# Designing a minibinder against a minor capsid protein

The target is a minor capsid protein, or possibly one domain of it: MRMRVVDVDVERCKDKVSNAVEAALGIVAENVLADCKTYVPYDSGALQGSSTTRQTGNAAYVEWGAGDAAAYARVQYYSTHNHNTLQNALHAPNACDHWYDRCAGVRGNAWQQMFAKVLGEKVGGAW

The starting binder is: SEEEEESEEEILEALIEALIEILKERFGVPEEEIEKLIENAKDPKEAFELLADALFRKMPPGPPIASDDSVVVELNLEDDDNPRESLNENKEDD

Folding the sequences together gives this model.
Amino acid sequence: MRMRVVDVDVERCKDKVSNAVEAALGIVAENVLADCKTYVPYDSGALQGSSTTRQTGNAAYVEWGAGDAAAYARVQYYSTHNHNTLQNALHAPNACDHWYDRCAGVRGNAWQQMFAKVLGEKVGGAW
Amino acid sequence: SEEEEESEEEILEALIEALIEILKERFGVPEEEIEKLIENAKDPKEAFELLADALFRKMPPGPPIASDDSVVVELNLEDDDNPRESLNENKEDD
Repeated sequence: MRMRVVDVDVERCKDKVSNAVEAALGIVAENVLADCKTYVPYDSGALQGSSTTRQTGNAAYVEWGAGDAAAYARVQYYSTHNHNTLQNALHAPNACDHWYDRCAGVRGNAWQQMFAKVLGEKVGGAW
Repeated sequence: SEEEEESEEEILEALIEALIEILKERFGVPEEEIEKLIENAKDPKEAFELLADALFRKMPPGPPIASDDSVVVELNLEDDDNPRESLNENKEDD
């Protein structure tokens, strides 16, 4: 019995890569949410507790304000507030409005590197 | 009769070609740009990683969506570039 691997079908590889990208985006989204934690304003923890990721087909999403907290999340994100509070100092020392944009400025390269690593692991294992 | 294994290198080259085709066909990355990325790679694994980095940069972080939803950031590989194309479902009947 003899197997030839050299005849790898590029079209099947395109499907494999596309599926691996979907998985990698989900993992990156989870890390975006985790990295943002110290940037999300903290009072009772409700905004932080309303955060989640989800994945639908070709896209991954990071969300703050799921459920009853949606209006609060939008107000905190888009309006300037005083974040110099004891609760922020203890739980969210980088608290700010537009917290995703701020975190992305710091961690964006790390997320890019994570995507490439996870993609390689998903499509070829540890070659 | 014996077993001759094809190299993992040939499999990796097929994966690289697949990634190149995705970048060209779905994201419109110019061939010249792809050639520069591959030209500087030390080996096929580095070439794959550089192409994967380029692919990630083609996924624009959209502005947070402000509807009935909260604050949402989308990471979307296959979002094409028709952000303002209207669908009847999403607009008034005018």

Every structure here is modelled, and every gain, loss or tie is a computed estimate rather than a measurement.

## The binder's helices and the start of its second strand

What does K45R do in the binder's third helix? It is predicted to be tolerated, with no gain, so the starting design stays. Lysine rests against the target's W127, while arginine keeps the charge but finds no lasting contact. That contact therefore seems dispensable.

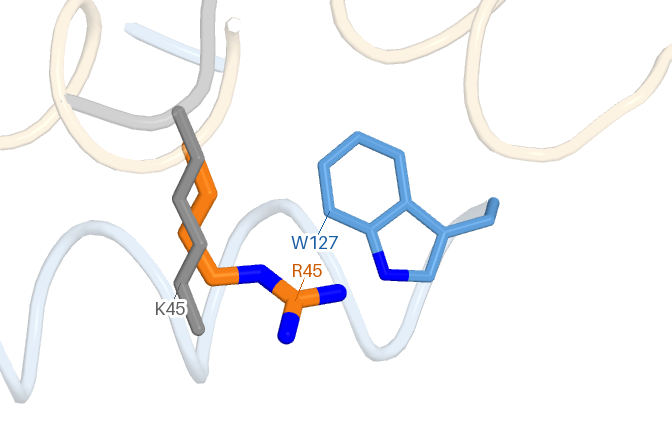
K45R beside the target's W127, with the old side chain in gray, the new one in orange and target residues in blue. Dashes in these pictures mark polar contacts in a single prediction; the text counts only contacts that most of the models share.

How does E21N, in the binder's first helix, fare? It ranks level with the starting design and is not kept. Glutamate lies against the target's K14, which the shorter, uncharged asparagine only grazes. New contacts from the binder's A14 and A18 to the target's C13 and V17 may compensate.

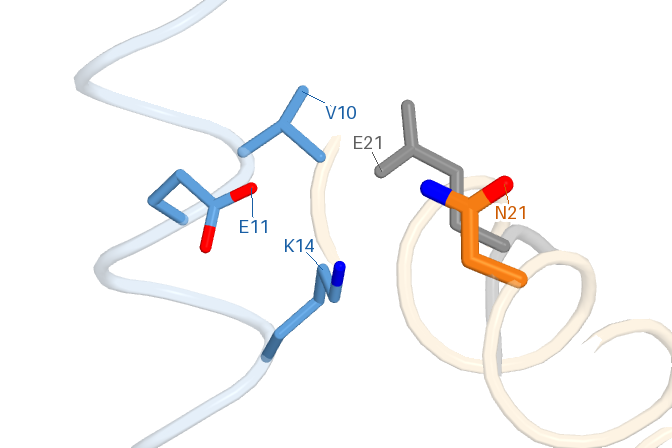
E21N with the target's V10, E11 and K14.

What happens when L19M and I22H in the first helix join S70L in the second strand? The mutant comes out behind in the prediction and is dropped. Beforehand, the binder's I22 sits against the target's V17, L19 just reaches it, and S70 hydrogen-bonds to the target's E63. Histidine brings polarity to a hydrophobic contact and leucine cannot make serine's side-chain bond, but the mutant has no reliable modelled position, and no single mutation can be blamed.

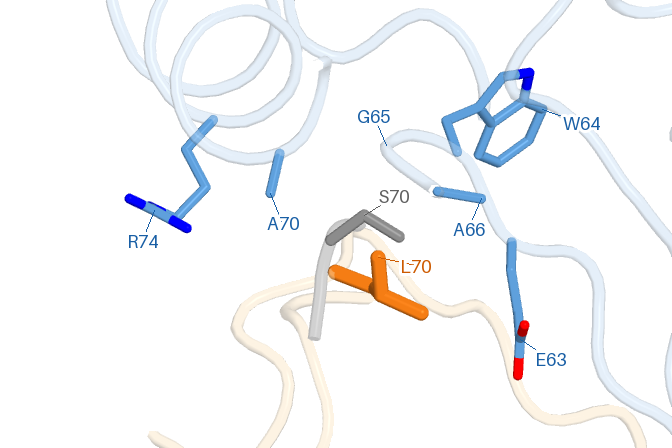
S70L with the target's E63, W64, G65 and nearby residues.

What is the effect of L12M in the first helix? The prediction is essentially unchanged, and the starting design stays. Leucine leans on the target's W127, whereas the more flexible methionine does not settle against the target, at no apparent cost.

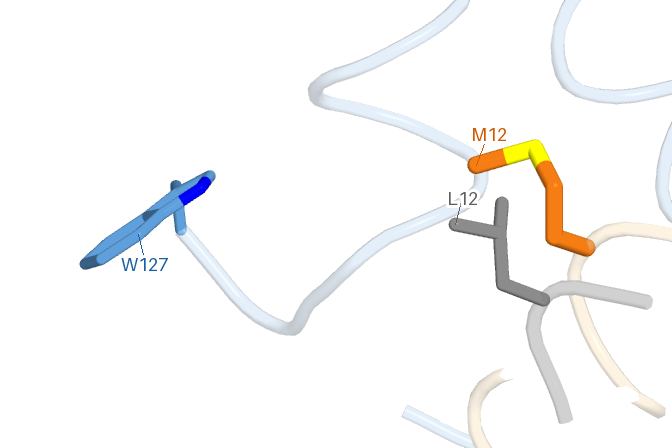
L12M beside the target's W127.

And L12E, at the same position? It is predicted to be advantageous and becomes the best design so far. Glutamate still lies against the target's W127, and farther away the binder's P64 and L77 gain contacts with the target's Y100 and N58. A partly exposed site might suit a residue with a short carbon stretch and a charged tip, though the contacts do not clearly explain the gain.

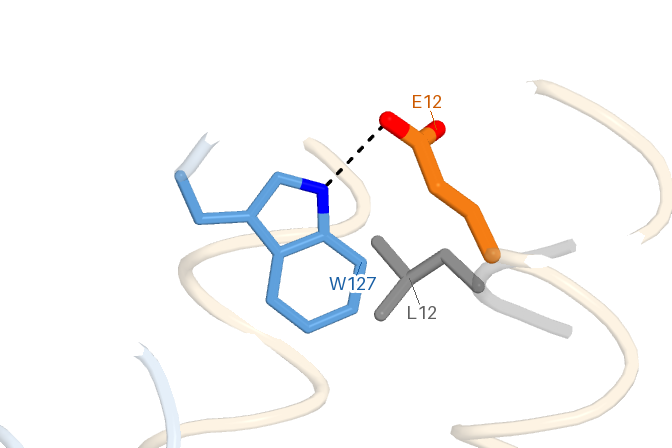
L12E beside the target's W127.

## Around the target's F115, K14 and R74

How do E13V in the first helix and A52R and F56S in the third fare together? They tie with the best design so far and are not kept. Binder position 13 has no lasting target contact either way. The binder's F56 fills a largely hydrophobic patch formed by the target's V28, W111, Q112 and F115, while serine reaches only F115 and A116.

Neighbors may make up for the missing ring: R52 extends from the target's A116 to L119, and the binder's M59 takes up V28, W111 and Q112. Meanwhile, the binder's F48 loses the target's L119 and G120, and its E25 loses a salt bridge to the target's K14.

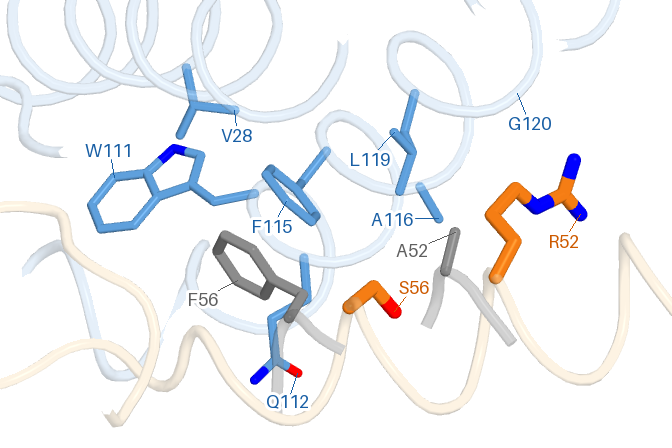
F56S and A52R with the target's V28, W111, Q112, F115, A116 and L119.

What does E21L do in the first helix? It is expected neither to help nor to hurt, so E21 stays. In the best design so far, this glutamate forms a salt bridge with the target's K14 but also sits near the like-charged E11. Leucine still lies against K14 and removes both attraction and repulsion, which may roughly cancel, as they might for asparagine.

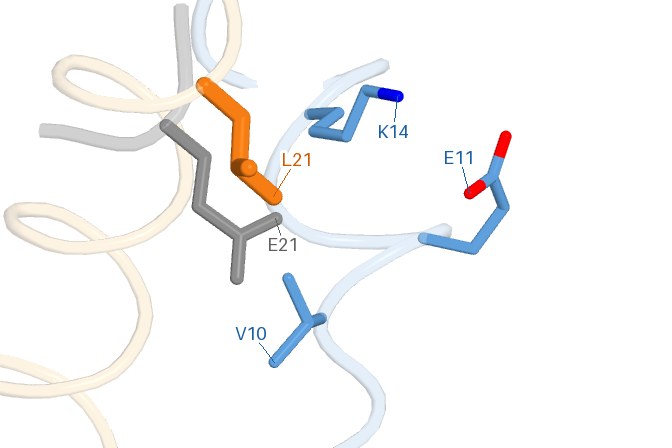
E21L with the target's V10, E11 and K14.

What follows from D69I, in the loop before the binder's second strand? This mutant is far less likely to bind, by the model, and is discarded. The backbone of D69 hydrogen-bonds to the target's R74, and with isoleucine the binder cannot be placed with confidence. Aspartate often suits tight turns, so a branched hydrophobic residue may distort the loop that presents this bond.

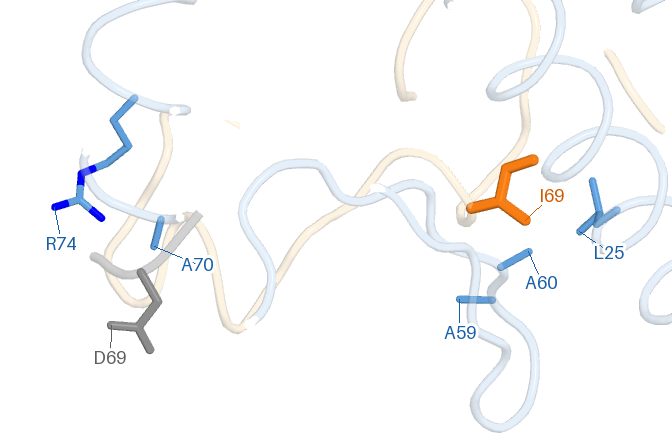
D69I, laid onto the earlier design's pose, with target residues including A70 and R74.

What about E25P in the first helix, F56L in the third and G62E in the following loop? The combination is predicted to be severely damaging and is dropped, with no trustworthy arrangement of the complex. Originally, the binder's E25 pairs with the target's K14, F56 fills the patch by W111 and F115, and G62 grazes Y100. Proline can break a helix, leucine lacks the ring, and glutamate restricts a flexible backbone, so any of them could be responsible.

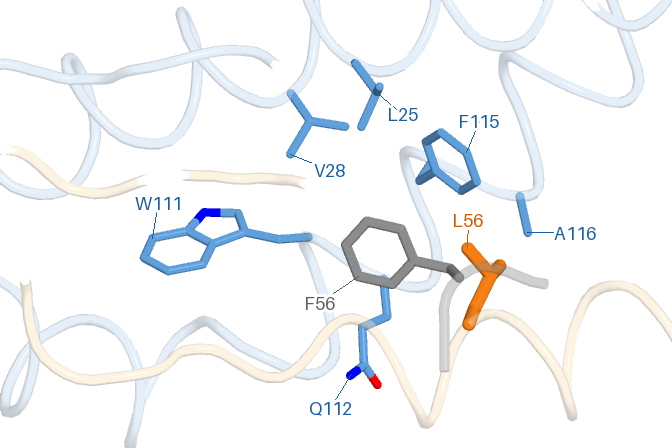
F56L with the target's V28, W111, Q112 and F115.

## The paired strands and the helices beside them

How do E2S near the binder's N-terminus, L55M in the third helix and V73I in the second strand fare? The mutant ranks better and becomes the best design so far, carrying all three forward. Binder position 2 stays clear of the target. M55 keeps leucine's contact with the target's F115 and also reaches V21. I73, like valine, pairs its backbone with the target's V62 and rests on Y100.

Fuller hydrophobic packing may explain the gain, although the binder's P64 and L75 lose side contacts with the target's Y100 and A60. The credit cannot be divided among the mutations.

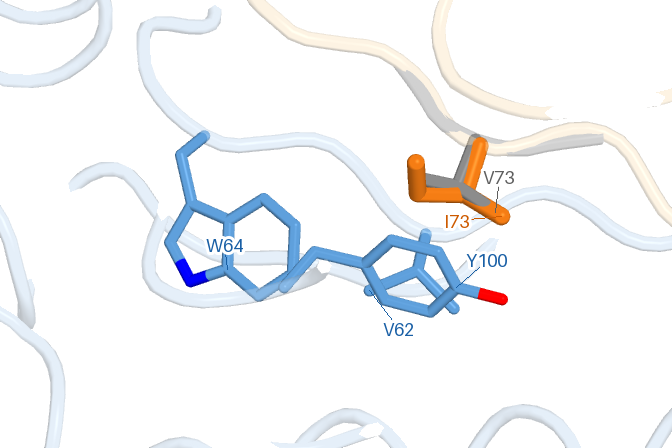
V73I with the target's V62, W64 and Y100.

What does F56I do on its own? It comes out far behind in the prediction, so F56 stays. Isoleucine keeps the target's Q112 and F115 but misses V28 and W111, and the binder's M59 loses the target's L25 and F115. New contacts near the target's N58 and A60 do not rescue it. The patch probably needs filling, either by the ring or by neighbors, as M59 does in the serine mutant.

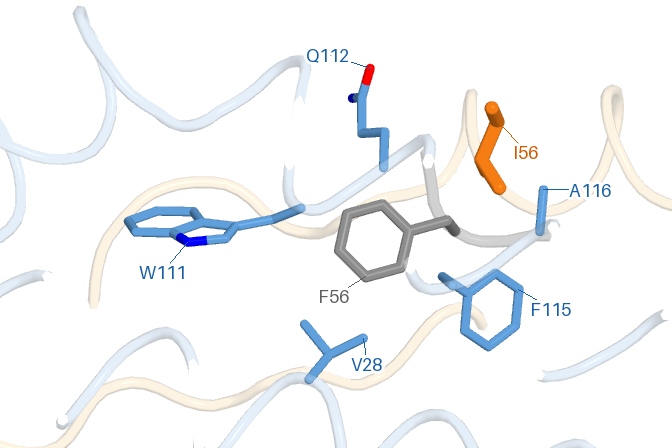
F56I with the target's V28, W111, Q112 and F115.

What happens with A18E in the first helix, L75V in the second strand and E92H in the tail? Together they are expected to hurt badly and are not kept. The binder's A18 nestles against the target's C13 and K14, L75 touches A29 and pairs its backbone with A60, and E92 has no lasting contact. Glutamate could crowd the first site and valine underfill the second, but the model finds no convincing fit, leaving the cause open.

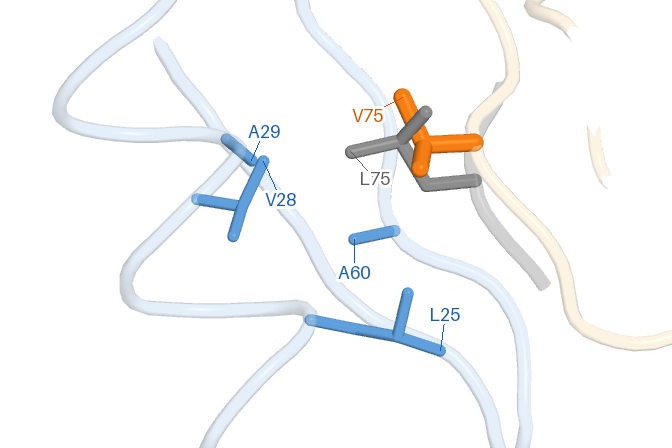
L75V with the target's L25, V28, A29 and A60.

How does D53Q, in the third helix, compare? It comes out ahead in the prediction and is the new best design so far. Aspartate only brushes the target's Q112 and A116, whereas glutamine lies against Q112. Its longer reach and greater liking for helices plausibly both contribute.

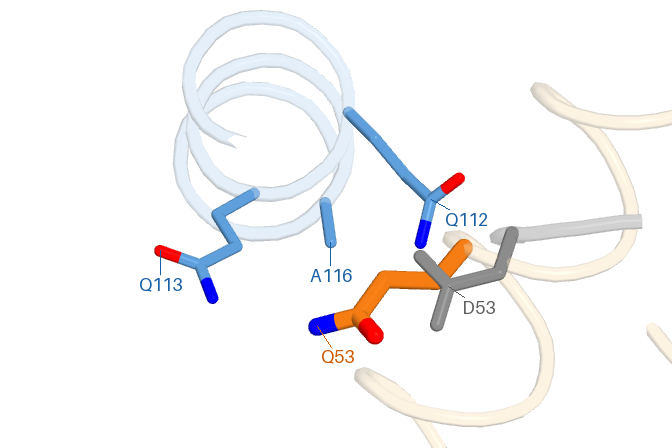
D53Q with the target's Q112, Q113 and A116.

## The target's C13 region and strand edge

What does A18L do in the first helix? It is predicted to be strongly damaging, and alanine stays. Leucine keeps the target's C13 and K14 and adds V17, and the binder's I11 gains the target's W127. However, the binder's E17 loses the target's V10, and E21 loses its packing and salt bridge with K14. The extra bulk seems to push the helix out of place, which would also fit the mutant containing A18E.

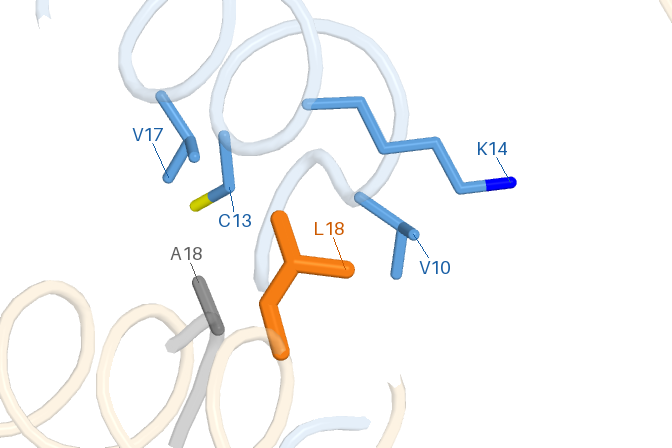
A18L with the target's V10, C13, K14 and V17.

What is the effect of N76Y, at the end of the second strand? It is predicted to be neutral and is not adopted. Both side chains lie against the target's A59, so the ring finds no new partner. Elsewhere, the binder's R26 and D68 gain hydrogen bonds to the target's S18 and R74, while D69 and L77 lose packing against the target's A70 and N58.

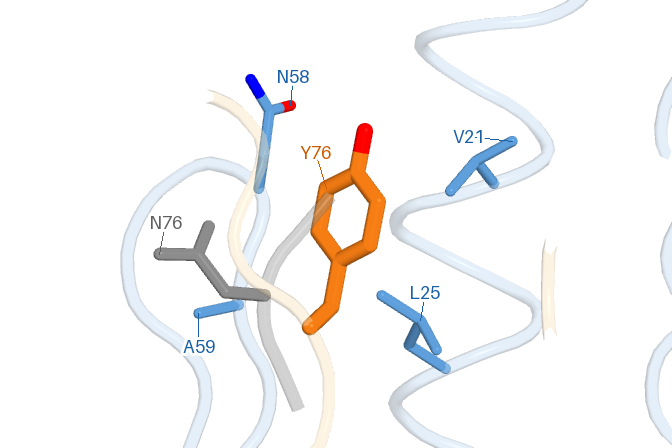
N76Y with the target's V21, L25, N58 and A59.

How do V71L and E74I, both in the second strand, fare? The mutant is more likely to bind, by the model, and becomes the best design so far. L71 preserves the backbone pairing with the target's W64. Where valine touches the target's A73, R74 and Y77, leucine settles among the aromatic W64, Y77, Y78 and W99. I74 lies against the target's Y61, as glutamate does, but is hydrophobic and better suited to a strand.

The binder's Q53 also gains a hydrogen bond to the target's Q112. Closer packing against the rings is a plausible explanation, though neither mutation is tested alone.

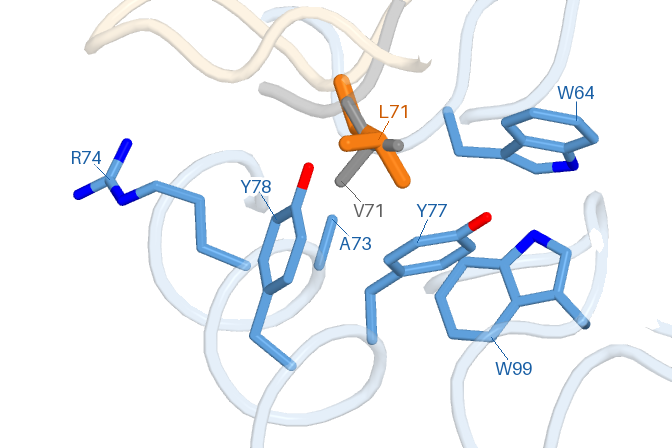
V71L with the target's W64, Y77, Y78 and W99.

What do L15F in the first helix and S70N in the second strand do? They are predicted to be tolerated without improvement and are not kept. F15 retains leucine's contacts with the target's C13, V123 and W127 and adds K16 and V17. N70 gives up serine's hydrogen bond to the target's E63 and only skims that region. A gain and a loss may offset each other, or both may matter little.

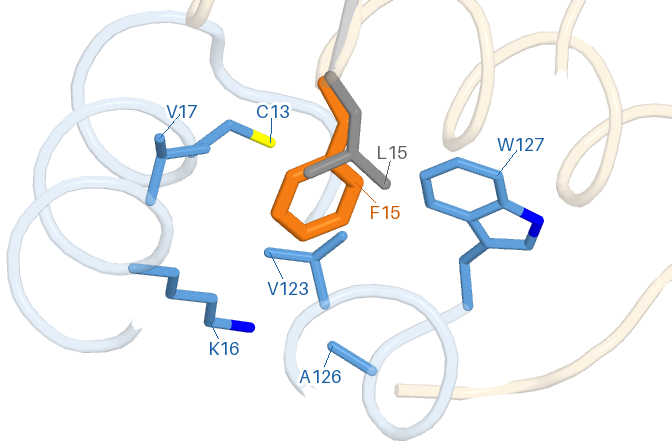
L15F with the target's C13, K16, V17, V123 and W127.

## The whole interface

The best design overall carries E2S, L12E, D53Q, L55M, V71L, V73I and E74I. It ranks far better than the start, and its interface is predicted with confidence.

Its sequence is: SSEEEESEEEIEEALIEALIEILKERFGVPEEEIEKLIENAKDPKEAFELLAQAMFRKMPPGPPIASDDSLVIILNLEDDDNPRESLNENKEDD

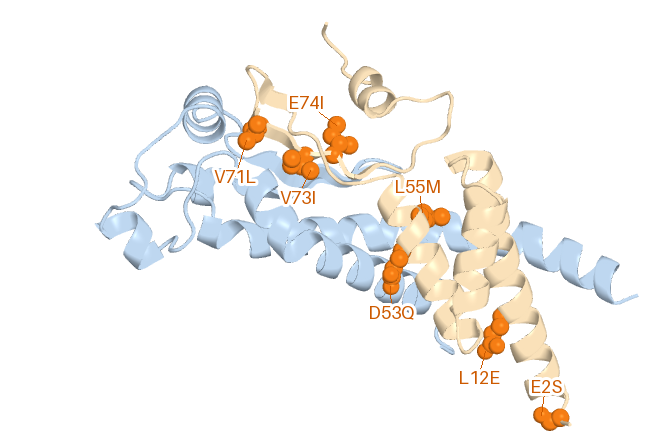
The final complex, with the target in pale blue, the binder in pale orange and side chains that differ from the start as orange spheres.

What does this target want from a binder? The predictions favor a strand whose backbone pairs with the target's A60, V62 and W64, using hydrophobic residues at binder positions 75, 73 and 71. Leucine at 71 suits the target's aromatic cluster, and isoleucine at 74 suits its Y61.

On the helical face, they favor phenylalanine at binder position 56 by the target's W111 and F115, flanked by M55 and M59, with glutamine at 53 reaching the target's Q112. The binder's L15 and F48 cover the target's V123 and W127, with glutamate favored nearby at 12. Binder positions 21, 45 and 76 accept the replacements tried.

The predictions argue against bulk at binder position 18, where alanine fits the target's C13 and K14, against isoleucine in place of the binder's D69, and against shrinking F56 unless its neighbors fill the space.